# A nanobody against a Conexibacter STAS-like domain

The target, a STAS-like domain-containing protein from Conexibacter: MGVSTTHTTIRPADLFGPVLVGRDEAADLRRDVEQRVEAGERVVFDFSGVVALAPSFADELLAKLPPHALDGGKVAVEHLDRSSSGLVEMAISRRR

The starting nanobody: QVQLQESGGGLVQPGGSLRLSCAASGSPISDKLVGWYRQAPGKQREPVAISPREGKPWYAEPVKGRFTISRDNAQNKVYLQMNSLKPEDTAVYYCWLFDPSRDPTSWGQGTQVTVSS

In silico complex, binder last:
Amino acid sequence: MGVSTTHTTIRPADLFGPVLVGRDEAADLRRDVEQRVEAGERVVFDFSGVVALAPSFADELLAKLPPHALDGGKVAVEHLDRSSSGLVEMAISRRR
Amino acid sequence: QVQLQESGGGLVQPGGSLRLSCAASGSPISDKLVGWYRQAPGKQREPVAISPREGKPWYAEPVKGRFTISRDNAQNKVYLQMNSLKPEDTAVYYCWLFDPSRDPTSWGQGTQVTVSS
């Protein structure tokens, strides 16, 4: 009775601090996540500890993910506050 | 268009207190996140305390219980009460404002805090 599916939780505040504004950092992380998803992993972004999320960071990290990653449930997002969730939804909506 | 001006820095002995003030002009702070960063010599600028529009402030671990951020939306001011100061608190302290509608961050010019015998 083993678990064969790899599951990764990424906490951006642990990587970049509580203020997420760097577009280059977001792009690097997105590329890593894309590779993990293509390898069959599930990824959860845990936004605990984030107090400010720039629209450009959200766009680069989340809105540029391929649709099969987000809509297919391979990438999930947890612990976003309401305003950040709306910003993320808007950024994704603009790319579809 | 937001301009931030810090004041209240200075030289203080270990264990002492200082209160930093930041006056904002050009835009109200009431709908913004505001806070304080610091930069010690040879180190990168790091966040110290952040006040959301509503809810609990965020504090960096080394300052929890010693520093208190507050805001006065009516006077467009942000404050940092610093108690039980230690030599490692020595840094230039910058007022900071996060406004996603205007290039996400604005900075003040900084005020020096020196904690030394």

The site spans target loop residues P18, V19, V21 and V51 to A54, plus helical residues including P55, S56 and S83. Numbering is sequential along each chain and follows no antibody scheme.

All structures and outcomes here come from computation, and no affinity has been measured. Each variant carries swaps in the binder and is compared with the parent sequence, the best design so far.

## CDR2 and the target's P18 and V51

The first variant is I50L + T105Q. I50 rests on target V51, while T105, in CDR3, has no steady contact. The pair is predicted to improve binding and becomes the parent sequence. L50 reaches target P18 as well as V51, Q105 meets target V21, and binder L33 adds target V51. Broader nonpolar coverage probably helps, though neither swap is tested alone.

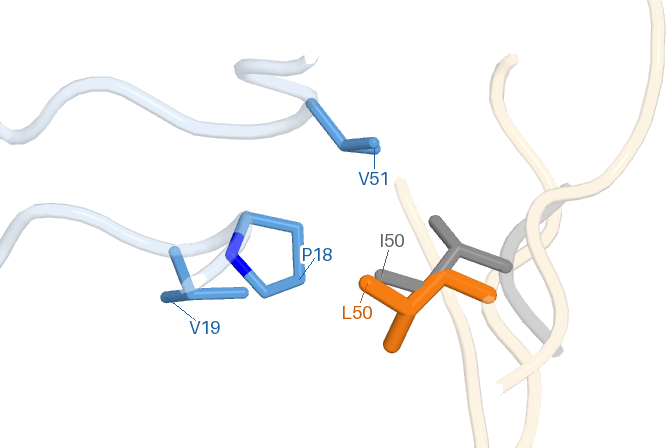
I50L beside target P18, V19 and V51, with the old side chain gray, the new one orange and target residues blue. These views use one predicted model apiece and draw its polar contacts as dashes; the text goes by what most predictions agree on, which may be fewer bonds.

In E54F + W58E, E54 has no regular partner, whereas W58 lies against target P18 and V51. This variant is predicted to impair binding severely, and no reliable pose emerges. Trading a broad aromatic ring for a charge on a nonpolar patch is the likely problem.

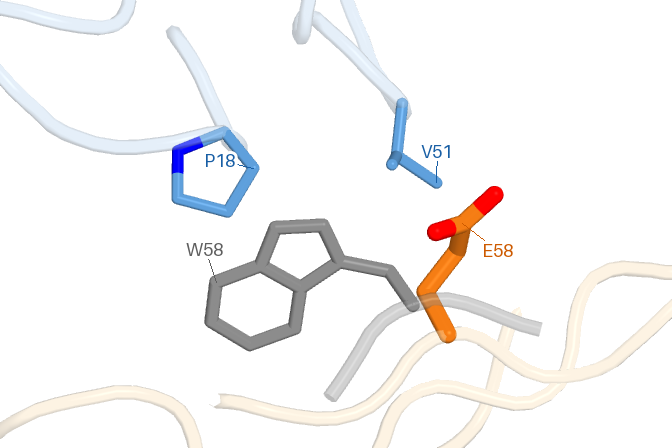
W58E with target P18 and V51.

W58D + P100A changes the same tryptophan along with P100, which touches target P55. The prediction is a large impairment, again without a dependable pose. Aspartate is probably too short and polar to cover the patch, although P100A may contribute.

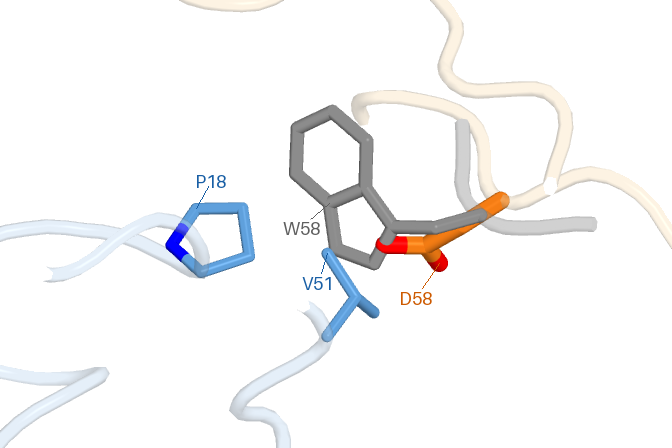
W58D with target P18 and V51.

## CDR1, CDR3 and the target's V51 to A54 loop

L33Y + K56P + P104E replaces L33, which sits on target V51 and A52, and two residues without steady contacts. Together they are predicted to improve binding, and all enter the parent sequence. Y33 keeps the leucine's partners, and P56 and E104 make no lasting contact. Binder D103 now packs against target S56 and hydrogen-bonds to its backbone, while binder F98 loses target A52 and L53. The gain may come indirectly, through a shift in CDR3.

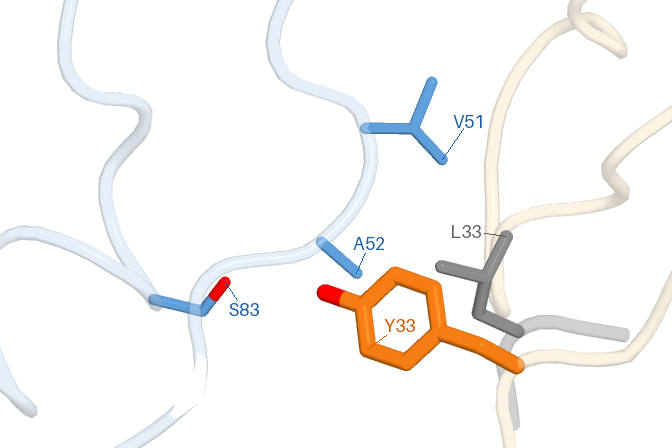
L33Y near target V51, A52 and S83.

Y33I + W58L + Q105Y alters Y33 on target V51 and A52, W58 on target P18 and V51, and Q105 on target V21. It is predicted to impair binding greatly and cannot be placed with confidence. Leucine is nonpolar, so W58's size and shape may matter too, but the other swaps cloud that inference.

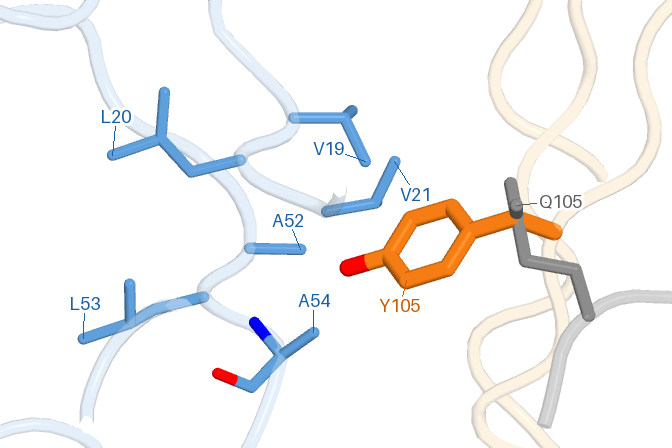
Q105Y beside target V19 to V21 and A52 to A54.

In R53P + F98M + Q105R, R53 starts with a hydrogen bond to target S83, F98 lies on target V21 and A54, and Q105 also touches V21. The combination is predicted to impair binding. P53 loses the bond, M98 exchanges target V21 for A52, and R105 keeps V21. Either the missing bond or the missing ring could be responsible.

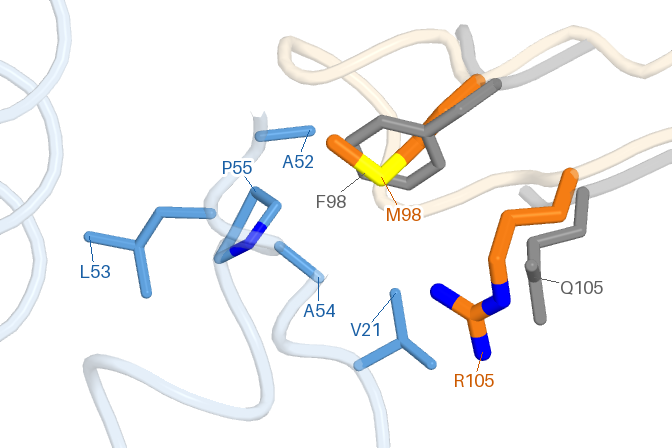
F98M and Q105R with target V21 and A52 to P55.

## CDR3 and the target's P55 and S56

Next is L50V + P100V + D103A. In this parent sequence L50 covers target P18, V19 and V51, and P100 grazes target P55. D103 packs on target P55 and S56, hydrogen-bonding to the serine, backbone included. A large impairment of binding is predicted, with no trustworthy pose. Alanine cannot make those side-chain bonds, and valine has less reach than leucine, so both are suspects.

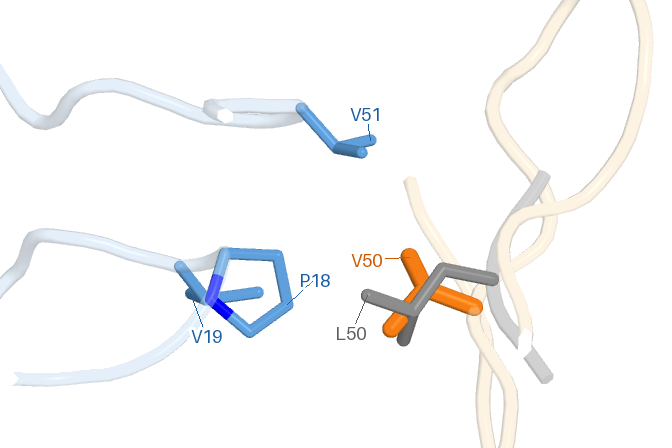
L50V with target P18, V19 and V51.

F98L + D103E changes the ring on target V21 and A54 and the aspartate bonded to target S56. These swaps are predicted to impair binding. E103 preserves the aspartate's contacts, but L98 keeps only target V21, and binder Q105 slips off that valine. Poorer packing around position 98 seems the likelier cause.

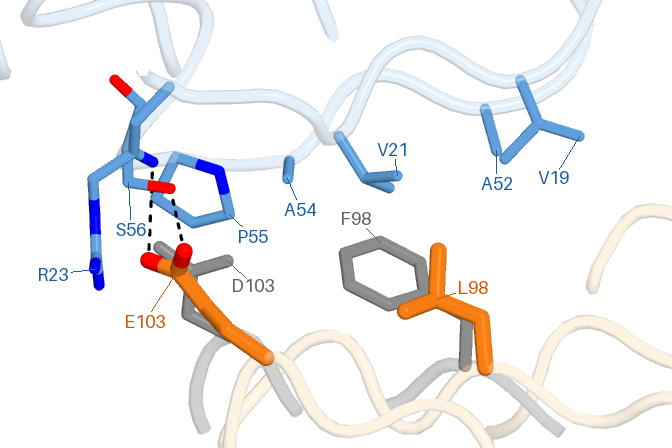
D103E and F98L among target residues including V21, A54, P55 and S56.

R53T + P100Y + D103Y replaces the residues bonded to target S83 and S56, plus the proline that brushes target P55. Binding is predicted to be greatly impaired, and the pose is uncertain. Two tyrosines may crowd the helix while displacing useful polar contacts.

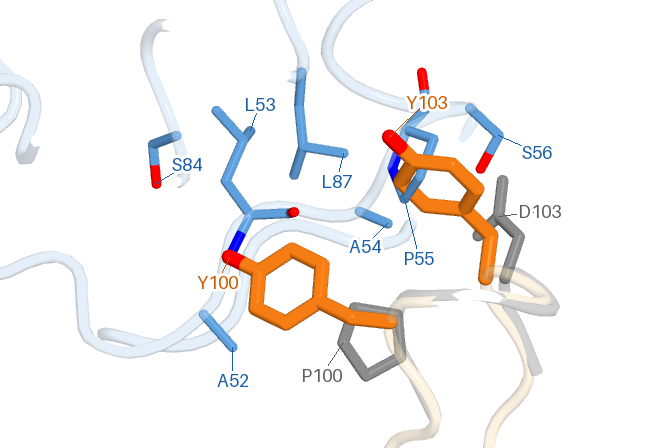
D103Y and P100Y laid onto the earlier pose, near target A52 to S56, S84 and L87.

In L50I + P100V + S101D, L50 spans target P18, V19 and V51, P100 only skims target P55, and S101 has no steady partner. This set is predicted to improve binding and becomes the parent sequence. V100 settles against target P55, and binder F98 regains target A52. I50 keeps target P18 and V51 but loses V19, and D101 finds no partner. Closer CDR3 packing is a plausible reason. P100V also appeared alongside L50V + D103A, so that earlier loss more likely came from its companions.

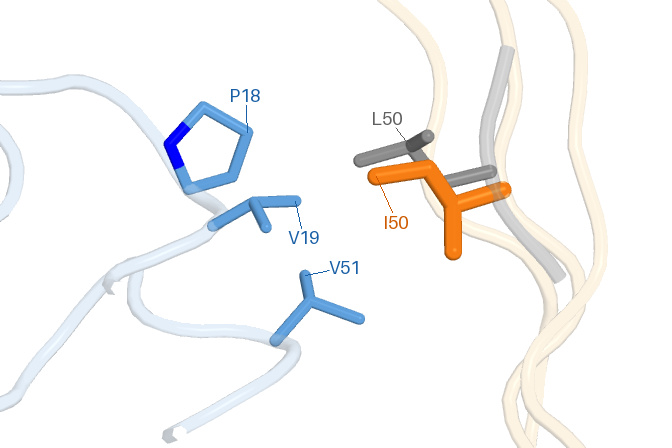
L50I with target P18, V19 and V51.

W58E + D103G removes the ring over target P18 and V51 and the carboxylate at target S56. It is predicted to impair binding sharply, leaving no convincing pose. Disturbing two separate parts of the interface probably leaves too little to hold it.

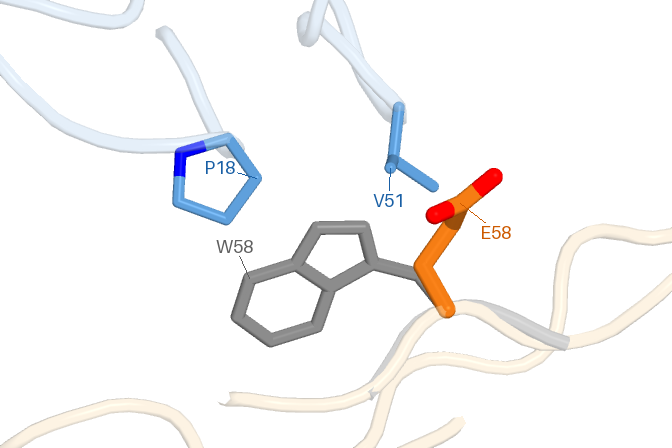
W58E laid onto the earlier pose, beside target P18 and V51.

## Position 98 and the surrounding packing

F98Y + V100P changes F98, now on target V21, A52 and A54, and V100, on target P55. The predicted result is greatly impaired binding. Y98 misses target A52, and P100 makes only glancing contact with target P55. Binder I50 also loses target V51, and D103 stops packing on target S56. The added hydroxyl, the restored proline or both seem to loosen the fit.

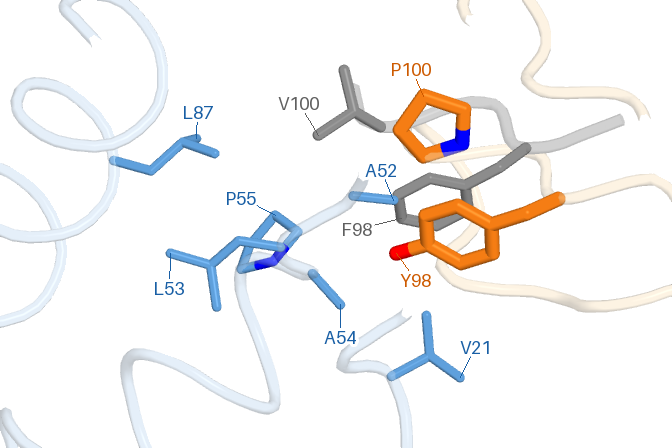
F98Y and V100P near target V21, A52 to P55 and L87.

I50A + F98L shrinks the side chain on target P18 and V51 and the one on target V21, A52 and A54. The pair is predicted to impair binding heavily. A50 scarcely reaches target V51, and L98 loses target A52. Smaller side chains probably leave these surfaces poorly covered.

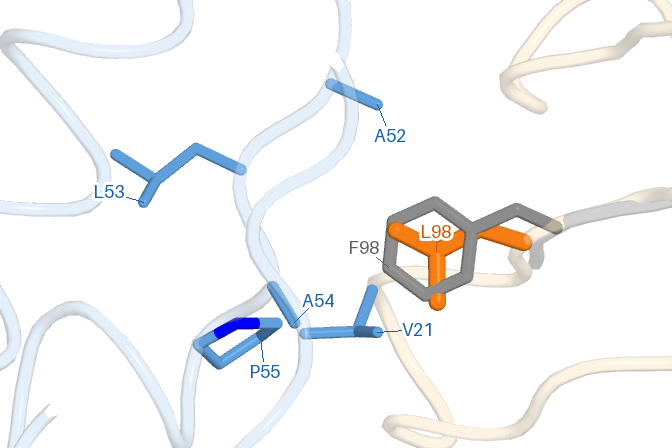
F98L with target V21 and A52 to P55.

In Y33F + R53I + F98I, Y33 rests on target V51 and A52, R53 is just touching target S83, and F98 bridges target V21, A52 and A54. This variant is predicted to impair binding severely. F33 retains its partners, I53 has none, and I98 holds only target V21. Binder V100 and D103 both leave target P55, and D103 loses its bond to the S56 backbone. The ring at 98 may therefore help position the rest of CDR3.

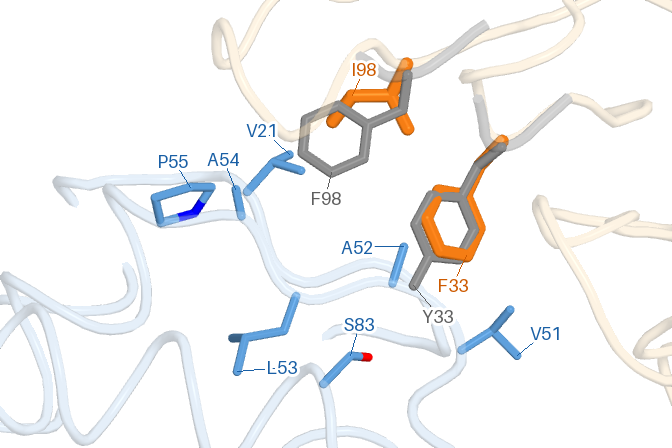
F98I and Y33F near target V21, V51 to P55 and S83.

## Position 103 and the target helix

I50V + V100L + D103S alters I50 on target P18 and V51, V100 on target P55, and D103 on target P55 and S56. Binding is predicted to be strongly impaired, with no credible pose. Serine may be too short to reproduce the aspartate's bonds, though either packing swap could also matter.

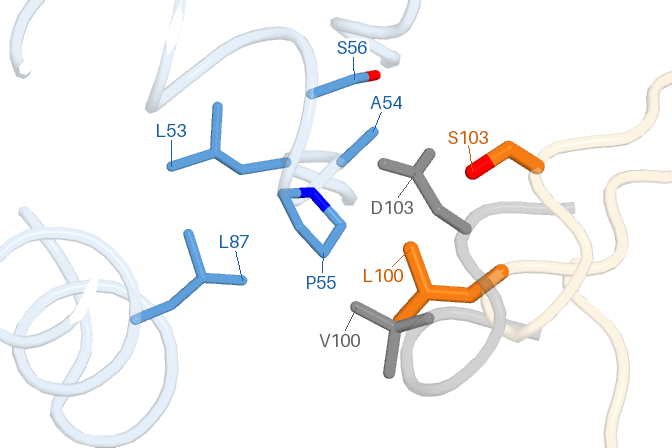
D103S and V100L with target L53 to S56 and L87.

Y33D + D103G replaces the tyrosine on target V51 and A52 and the aspartate bonded to target S56. It is predicted to leave binding about unchanged, and the parent sequence stays. The nanobody adopts a different pose, with D33 on target P55 and G103 faintly touching target V19 and V21. D103's bonds thus appear to serve one particular pose, and another arrangement can do without them.

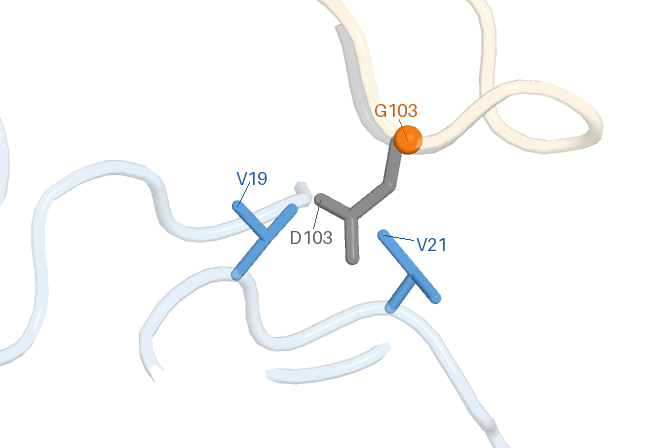
D103G near target V19 and V21, with the old binder laid onto the new pose.

## The whole interface

The best design carries L33Y + K56P + P100V + S101D + P104E + T105Q, with position 50 back at isoleucine: QVQLQESGGGLVQPGGSLRLSCAASGSPISDKYVGWYRQAPGKQREPVAISPREGPPWYAEPVKGRFTISRDNAQNKVYLQMNSLKPEDTAVYYCWLFDVDRDEQSWGQGTQVTVSS

It is predicted to bind far better than the starting nanobody, and its modelled interface is confident.

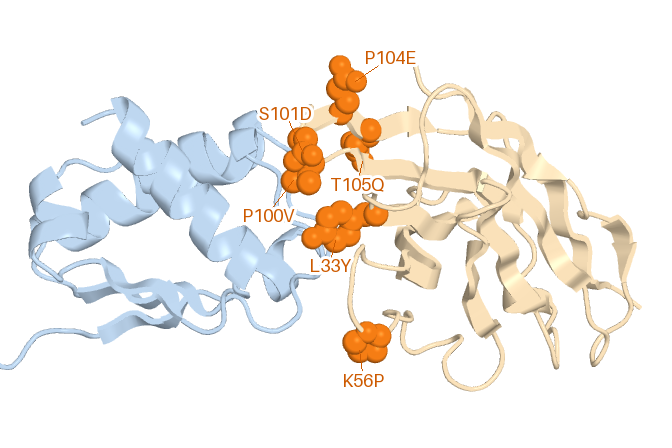
The final complex, with the target pale blue, the binder pale orange and side chains that differ from the start as orange spheres.

The predictions favor broad nonpolar coverage of the target's loops. Binder W58 and isoleucine or leucine at 50 cover target P18 and V51, with framework P47 on P18 and W96 on V19. Binder Y33 lies on target V51 and A52, F98 spans target V21, A52 and A54, and Q105 adds to the packing on V21. At the helix, the favored pose places a compact valine at binder position 100 against target P55, and an aspartate at 103 that hydrogen-bonds to target S56.

Because the swaps come in groups, individual preferences remain inferences. The predictions argue against replacing W58, especially with an acid, exchanging F98 even for tyrosine, or shrinking position 50 to valine or alanine. They also disfavor tyrosines at 100 and 103, and removing the carboxylate at 103 if this pose is to be kept.